# Shaping a minibinder against a MarR family protein

An arginine on a loop of the target, surrounded by the binder's acidic side chains, is the landmark of this site. The target is a MarR family protein from Actinomycetes, and the binder is a helical protein of 75 residues. Every complex described here is a model, and every binding outcome is a prediction drawn from such models, with nothing measured.

Target sequence: MTASPSRGDRWTFLTNHARVLLHIARDPEVRLRDVAASIGITERATQAIVADLEAAGYLSRTRVGRRNRYTIDPTVALRHPSEADHPVGDLLDTFLHREDPPAAPASRDTAAREGERREVSGARRPEDLRT

Starting binder sequence: PRPSFRELVDAVVRELELPERMRRRVDRALRALRAAGGGLSDEEKTRIMRAPLGPSVTEYDIDYIIDDYEEWARQ

The predicted pose of the binder on its target:
């Protein structure tokens, strides 16, 4: 589902559910207000997406003060039957792999750099995971 | 330059998709928090905000409003 107001003649490859999940995977302590601003949707819309993702088992949250910390389960299958052979980790790995190259072999472990939020990918490279 | 206090209230109502009747309650809640000053615990801030906002506003929304206010206030 795209949330960007457009003229109806633009489309994009990713839904806002994917975008929210990617932001959380990049920074498990991200404020949803920053996710909302980055995607261009309201805070309420972002909350609804997080609730959907949580209900589907892709993430859980723990409250720390007034902030949430998220944990992503990268092993949960993608929802559409045409992609259900792949865990969500395959999607996440495709997009996060190229945006934050590791200074060391720690890019799969998200604790040290930016309020860490890395999920474990079951794949070595995105193209290699298409079976 | 930072947005005005009125613009802060407008943004909260827009971002949380609150009914227009809630604008005055948000305004009152934020003014109450401002009047209480700094040094408050998170629980105290929530209590101050909850009273004017009422029970229909979720705890997560209250947290959003407090965070938005505090960022605004620091500018």
């Amino acid at each position: 589902m795209t949330a960007s107001p457009s003229r109806g003649d633009r489309w994009t490859f990713l839904t806002n559910h994917a975008r929210v999940l990617l932001h959380i995977a990049r920074d498990p302590e991200v404020r949803l207000r920053d996710v909302a601003a980055s995607i261009g949707i309201t805070e309420r819309a972002t909350q609804a997406i997080v609730a959907d993702l949580e209900a589907a088992g892709y993430l859980s949250r723990t409250r720390v003060g007034r902030r949430n910390r998220y944990t992503i389960d990268p092993t949960v299958a993608l929802r559409h039957p045409s992609e259900a052979d792949h865990p969500v980790g395959d999607l996440l790995d495709t997009f996060l792999h190229r945006e934050d190259p590791p200074a060391a072999p720690a890019s799969r472990d998200t604790a040290a750099r930016e309020g860490e939020r890395r999920e474990v990918s079951g794949a070595r490279r995105p193209e290699d995971l298409r079976t | 330059p930072r947005p005005s206090f009125r613009e802060l209230v407008d943004a909260v109502v827009r971002e949380l998709e609150l009914p227009e009747r809630m604008r005055r309650r948000v305004d009152r809640a934020l003014r109450a928090l401002r009047a209480a000053g700094g040094g408050l615990s998170d629980e105290e801030k929530t209590r101050i905000m909850r009273a004017p906002l009422g029970p229909s506003v979720t705890e997560y929304d209250i947290d959003y409003i407090i965070d938005d206010y505090e960022e605004w206030a620091r500018q």

That arginine is the target's Arg66, which initially pairs with the binder's Asp42, Asp67 and Glu70. Binder helix 4 also reaches the target's Arg33, Arg44 and Arg63, while the end of helix 1 meets the target's Thr42, Glu43 and Arg44. Each step alters the working design, the best binder so far, and is compared with it. Changes always refer to binder residues.

## Step 1: D68A

Problem: What does D68A, in helix 4, do to the starting binder?

Solution: The variant is predicted to bind more weakly and is set aside. Asp68 packs against the target's Arg33 and forms a salt bridge with it. Alanine cannot pair with a charge, which may explain the loss, though the variant has no reliable pose to inspect.

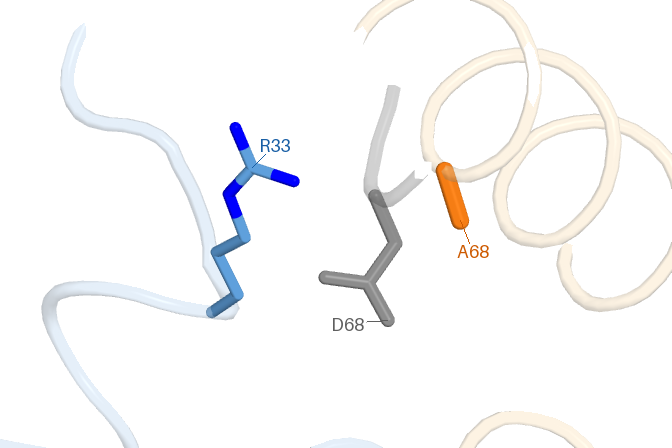
D68A beside the target's Arg33, with the old side chain gray, the new one orange and target residues blue. Here and below, any dashes link polar atoms that lie close in one sampled model; the description keeps to bonds found in a majority of the models.

## Step 2: E15L, E17Q and Y60N

Problem: How do E15L in helix 1, E17Q in the following loop and Y60N in helix 4 fare together?

Solution: Predicted affinity falls sharply. In the working design, Glu15 hydrogen-bonds to the backbone of the target's Glu43 and Arg44, Glu17 hydrogen-bonds to its Thr42, and Tyr60 only grazes the surface. The variant's placement is uncertain, and no single change can be blamed.

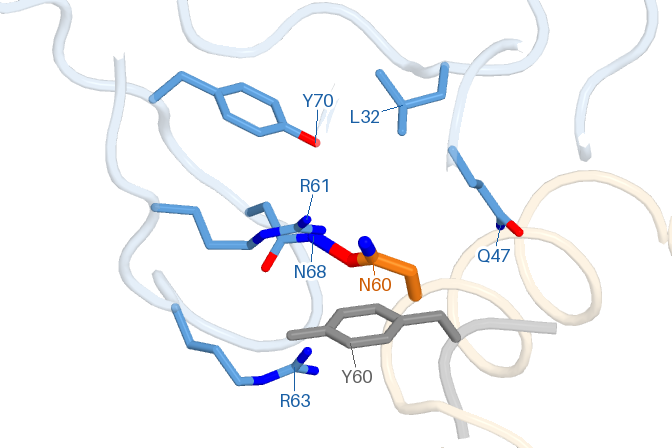
Y60N near the target's Gln47, Arg61, Arg63 and Asn68.

## Step 3: E17M and E71D

Problem: What follows from E17M in the loop with E71D in helix 4?

Solution: The pair ranks lower. Glu17 lies against the target's Thr42 and Arg44, and Glu71 forms a salt bridge with its Arg33. Methionine probably forfeits the hydrogen bond to Thr42, while aspartate keeps the charge with less reach. Without a dependable pose, their effects stay entangled.

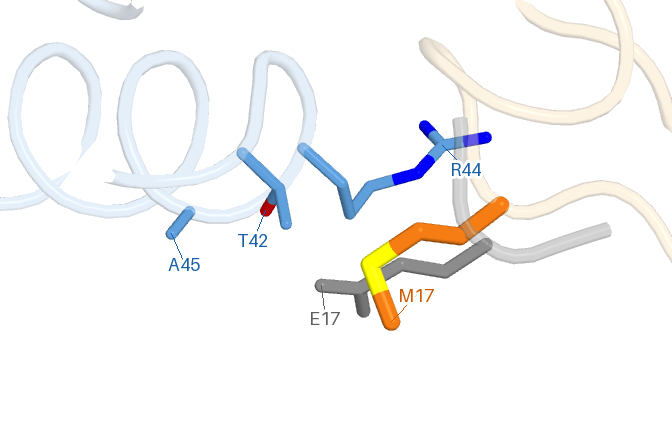
E17M beside the target's Thr42, Arg44 and Ala45.

## Step 4: E15R

Problem: What happens when E15R reverses a charge in helix 1?

Solution: The change is computed to be strongly unfavorable, and no convincing complex emerges. Glu15 holds the target's Glu43 and Arg44 through their backbone. A long, positive side chain may disturb that close approach to an arginine-rich surface.

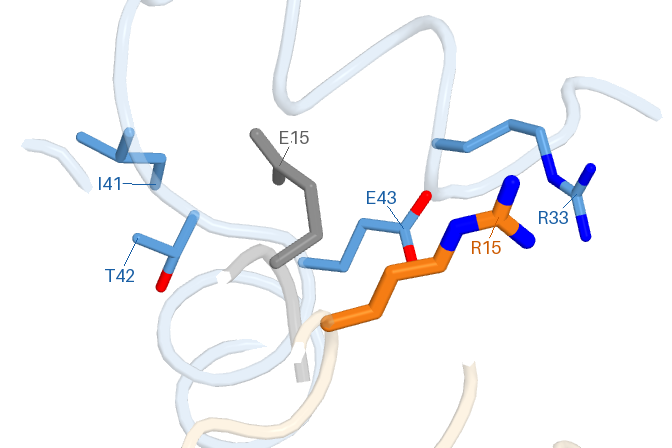
E15R near the target's Arg33, Ile41, Thr42 and Glu43.

## Step 5: E15Q

Problem: How does E15Q fare at the same position?

Solution: It is predicted to bind more tightly and joins the working design. Gln15 makes the same hydrogen bonds to the target's Glu43 and Arg44, so the contacts do not explain the gain. A neutral amide of similar size may ease repulsion from Glu43 without bringing arginine's bulk and positive charge.

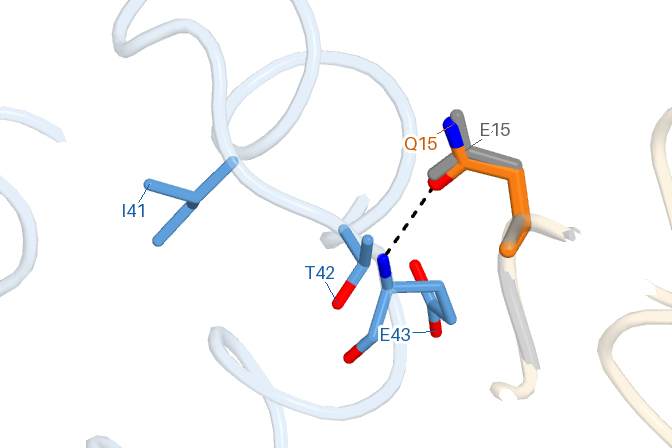
E15Q beside the target's Ile41, Thr42 and Glu43.

## Step 6: Q15R and D63W

Problem: What comes of Q15R in helix 1 with D63W in helix 4?

Solution: Predicted affinity drops steeply, and the pose becomes unreliable. Gln15 bonds to the target's backbone, while Asp63 pairs with the target's Arg63 and packs against its Arg66. Tryptophan cannot keep that salt bridge, but arginine at 15 could account for the loss alone, given step 4.

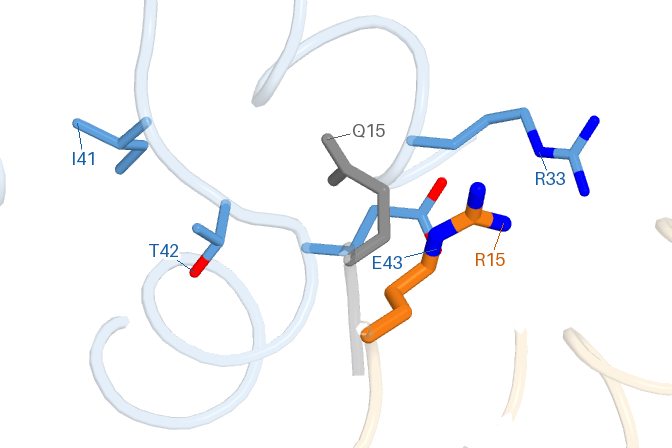
Q15R near the target's Arg33, Ile41, Thr42 and Glu43.

## Step 7: T46V and E59D

Problem: How does the binder respond to T46V in helix 3 and E59D in helix 4?

Solution: It ranks higher, and both changes are carried forward. Thr46 has no steady contact, whereas Val46 brushes the target's Arg66. Asp59 gives up the salt bridge that Glu59 makes with the target's Arg63 and only skims it. These contacts leave the gain unexplained, though they suggest that this bridge is dispensable.

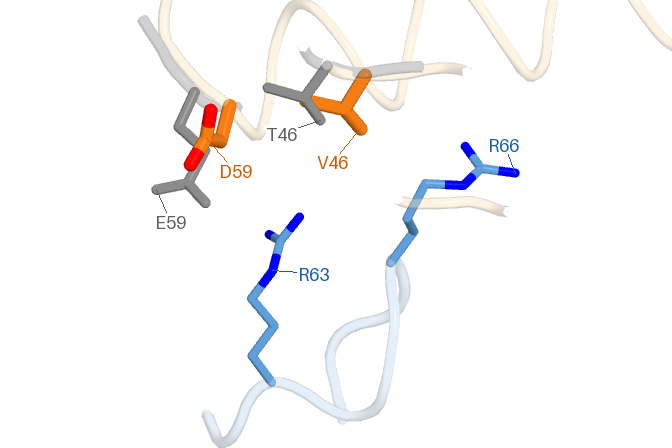
E59D and T46V with the target's Arg63 and Arg66.

## Step 8: L16F, D42N and E70M

Problem: What is the effect of L16F in helix 1, D42N in helix 3 and E70M in helix 4?

Solution: The variant is predicted to bind much more weakly and cannot be placed with confidence. Asp42 and Glu70 both pair with the target's Arg66, and both charges disappear. Phenylalanine may also crowd the spot where Leu16 rests on the target's Glu43.

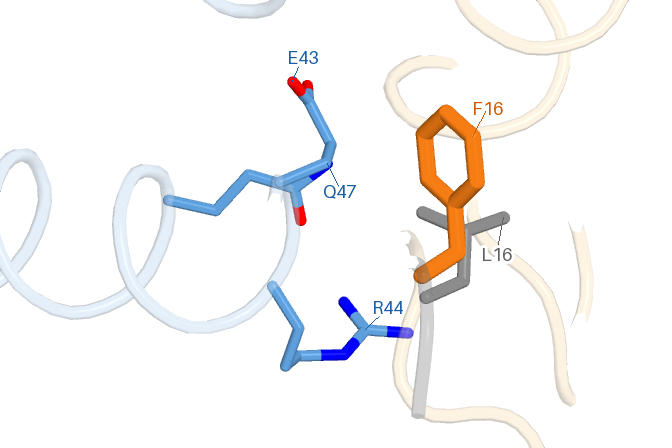
L16F, laid onto the earlier design's pose, near the target's Glu43, Arg44 and Gln47.

## Step 9: L18I, D61E and D68N

Problem: How do L18I in the loop and D61E and D68N in helix 4 fare?

Solution: They rank far lower, with no trustworthy pose. Leu18 hardly reaches the target's Arg44, but Asp61 pairs with it and hydrogen-bonds to the target's Gln47. A longer acid might upset that double contact, and Asn68 lacks the charge to pair with the target's Arg33. Neither explanation is tested separately.

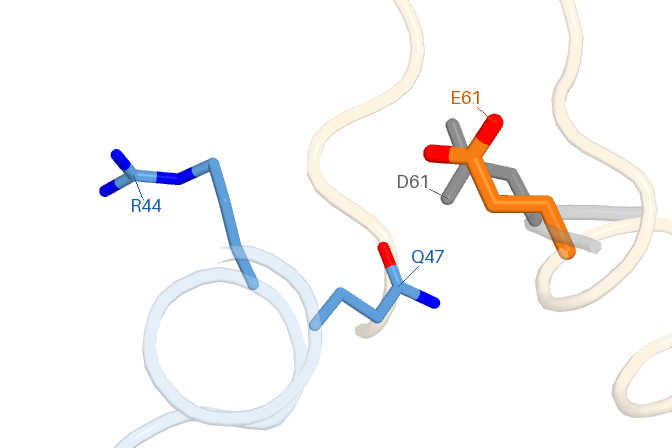
D61E beside the target's Arg44 and Gln47.

## Step 10: F5M and Y60L

Problem: What do F5M in helix 1 and Y60L in helix 4 do together?

Solution: Predicted affinity falls a long way, and the binder's position is unresolved. Phe5 has no steady target contact, and Tyr60 only brushes the target's Gln47 and Asn68. Such light contacts do not explain the result; an effect on the binder's own fold is possible.

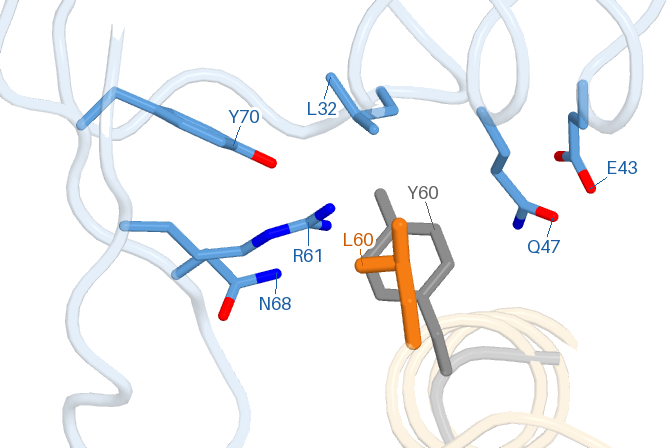
Y60L near the target's Leu32, Gln47, Arg61 and Asn68.

## Step 11: D68A and E71D

Problem: What happens when D68A and E71D are combined in helix 4?

Solution: Predicted affinity rises, and both enter the working design. Ala68 loses the salt bridge to the target's Arg33, but Asp71 forms one, where Glu71 has by now only a glancing contact. The binder's Asp63 also gains a backbone hydrogen bond to the target's Arg66. Arg33 seems to swap partners, which may be why D68A is accommodated here and not in step 1.

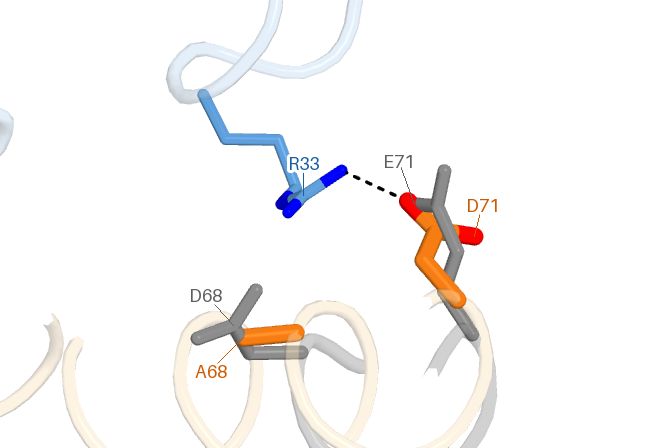
E71D and D68A beside the target's Arg33.

## Step 12: D59E, Y60W and D71Q

Problem: How does helix 4 take D59E, Y60W and D71Q?

Solution: The set is computed to be highly unfavorable. Glu59, like Asp59, scarcely meets the target's Arg63. Trp60 packs against the target's Leu32, Gln47 and Arg61, where Tyr60 lies on Arg61 and Asn68. Gln71 reduces the salt bridge with the target's Arg33 to a hydrogen bond, a plausible cost that the larger ring evidently does not repay.

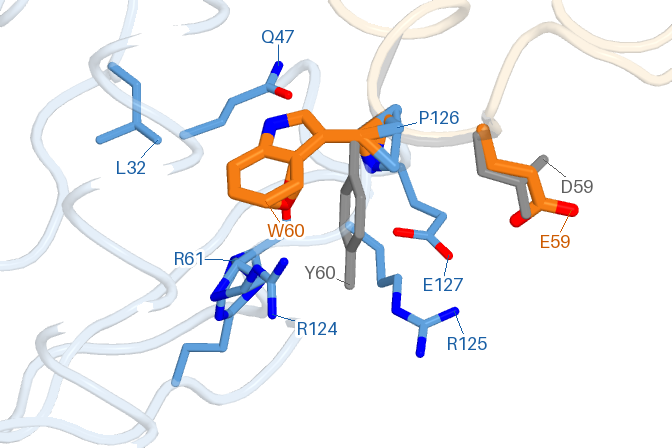
Y60W and D59E, with the old binder laid onto the new pose, near the target's Leu32, Gln47, Arg61 and Arg124 to Glu127.

## Step 13: D42S, D59E and Y60V

Problem: What results from D42S in helix 3 with D59E and Y60V in helix 4?

Solution: The variant ranks much lower and lacks a credible pose. Serine cannot replace the salt bridge from Asp42 to the target's Arg66, and valine may not fill Tyr60's place against the target's Arg61 and Asn68. Asp59 has little contact to lose, but the three effects cannot be separated.

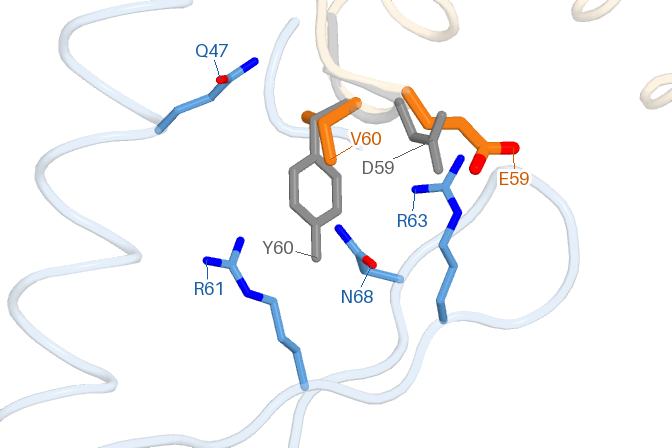
Y60V and D59E, laid onto the earlier design's pose, near the target's Gln47, Arg61, Arg63 and Asn68.

## Step 14: I66V

Problem: What does I66V do in helix 4?

Solution: Predicted affinity is essentially unchanged, and the working design keeps Ile66. Both side chains pack against the target's Arg66, although the binder's Asp63 loses its salt bridge to that arginine. The position appears to tolerate one carbon fewer.

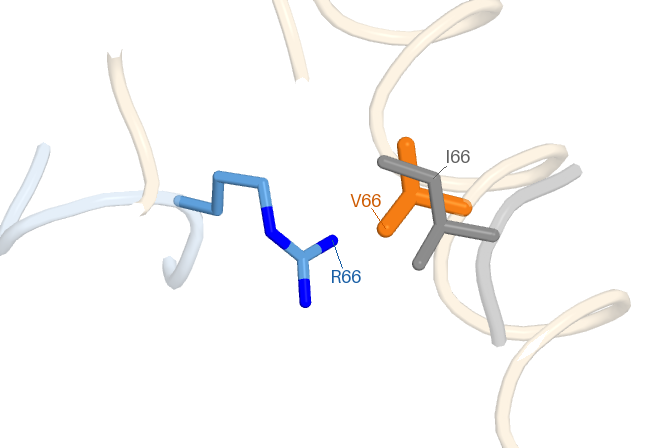
I66V against the target's Arg66.

## Step 15: A11E, R14K and Y60L

Problem: How do A11E and R14K in helix 1 fare with Y60L in helix 4?

Solution: The variant is predicted to bind more tightly, and all three are kept. Position 11 still has no steady contact, and Lys14, like Arg14, just grazes the target's Thr42. Leu60 packs on the target's Gln47 instead of Arg61 and Asn68, and the binder's Asp67 gains a salt bridge to the target's Arg67. No change earns sole credit, but the loss in step 10 evidently depends on Y60L's context.

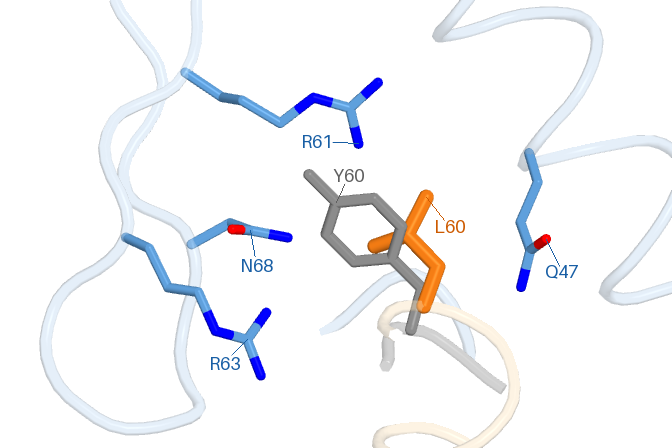
Y60L near the target's Gln47, Arg61, Arg63 and Asn68.

## Step 16: D42I and I66V

Problem: What follows from D42I in helix 3 with I66V in helix 4?

Solution: Predicted affinity falls markedly. Ile42 still packs against the target's Arg66 but cannot pair with its charge, and Val66 barely reaches it. The binder's Val46 and Asp63 lose their packing there too, and Asp63 its salt bridge. Since I66V alone is neutral in step 14, losing Asp42 is the likelier cause.

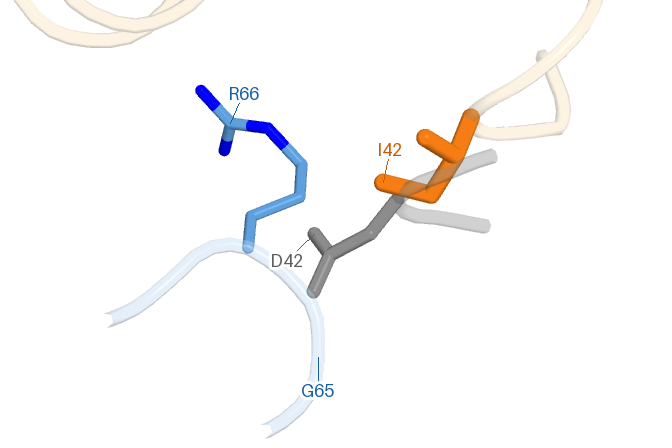
D42I beside the target's Gly65 and Arg66.

## Step 17: D71E

Problem: What does lengthening an acid with D71E do in helix 4?

Solution: The variant ranks lower. Asp71 now pairs with both Arg31 and Arg33 of the target, whereas Glu71 holds only Arg33. The binder's Asp67 also stops packing against Arg31. The shorter side chain seems to place its charge better for both arginines.

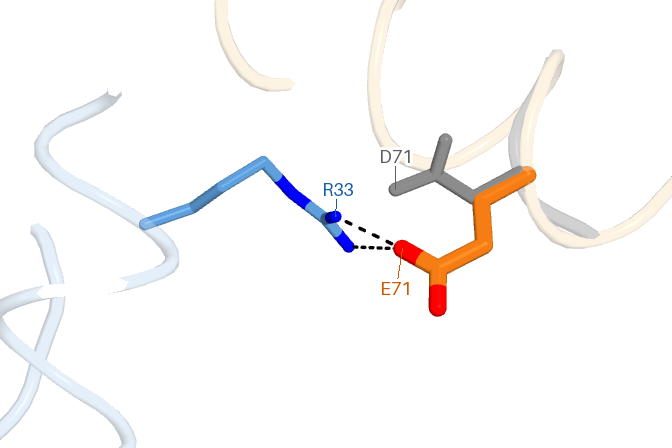
D71E beside the target's Arg33, with the old binder laid onto the new pose.

## Step 18: D71Q

Problem: How does D71Q compare with the working design?

Solution: It is predicted to bind far more weakly. Two salt bridges give way to a hydrogen bond with the target's Arg33. The binder's Asp67 loses its packing on the target's Arg31 and its bridge to Arg67, and the binder's Lys45 comes close to the like-charged target Arg66. Together with step 17, this suggests that charge matters more than length at position 71.

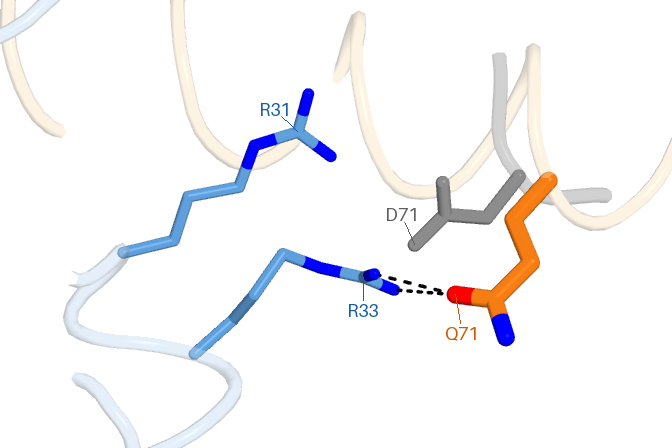
D71Q beside the target's Arg31 and Arg33.

## Step 19: D67H

Problem: What is the effect of D67H in helix 4?

Solution: The change is computed to be very unfavorable, leaving no reliable pose. Asp67 packs against the target's Arg31 and pairs with its Arg66 and Arg67. Histidine is bulkier and lacks the negative charge, so it probably cannot serve this cluster.

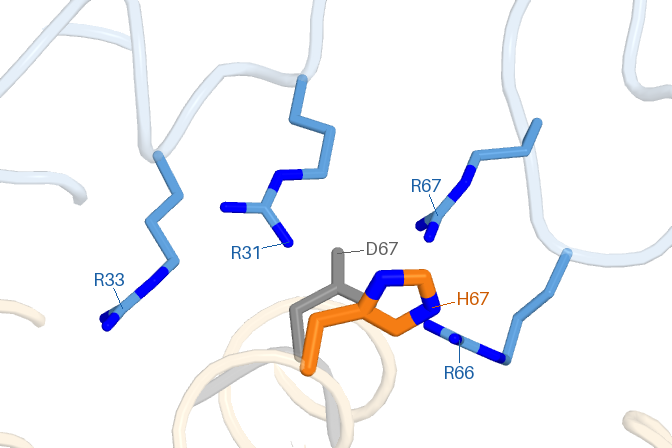
D67H, laid onto the earlier design's pose, among the target's Arg31, Arg33, Arg66 and Arg67.

## The resulting design

The best design is the one from step 15, carrying A11E, R14K, E15Q, T46V, E59D, Y60L, D68A and E71D. It ranks far higher than the start, and its interface is predicted with confidence.

Final binder sequence: PRPSFRELVDEVVKQLELPERMRRRVDRALRALRAAGGGLSDEEKVRIMRAPLGPSVTDLDIDYIIDAYEDWARQ

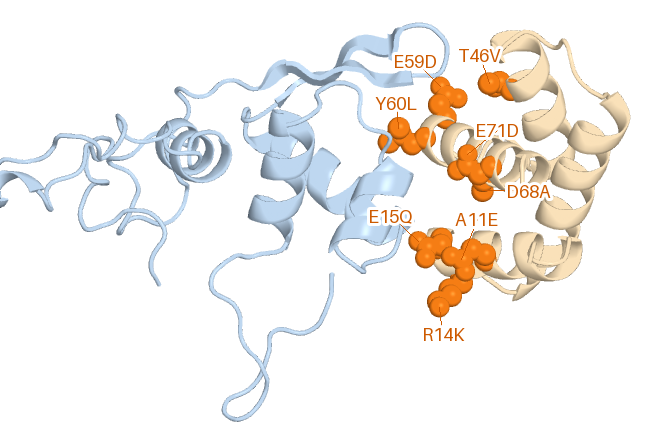
The whole final complex, with the target pale blue, the binder pale orange and side chains that differ from the start as orange spheres.

## What this target wants

The predictions favor well-placed acids facing the target's arginines. The binder's Asp42, Asp63, Asp67 and Glu70 surround the target's Arg66, with Val46 and Ile66 packing against it; Asp63 also reaches the target's Arg63, and Asp67 its Arg67. The binder's Asp71 serves the target's Arg31 and Arg33, and Asp61 serves its Arg44 and Gln47. Evidence from single changes is clearest for aspartate at 67 and 71, while support for the other acids comes from contacts and combined changes.

Along the target's Thr42 to Arg44, the models favor neutral Gln15, with Leu16 and Glu17 completing the hydrogen bonds. The binder's Leu60 packs on the target's Gln47, and Tyr64 on its Arg33 and Glu43.

The predictions argue against arginine at binder position 15, against removing the charge at 42, 67 or 71, and against lengthening Asp71. Alanine at 68 is favored only alongside Asp71, so changes around a shared target residue are best judged together.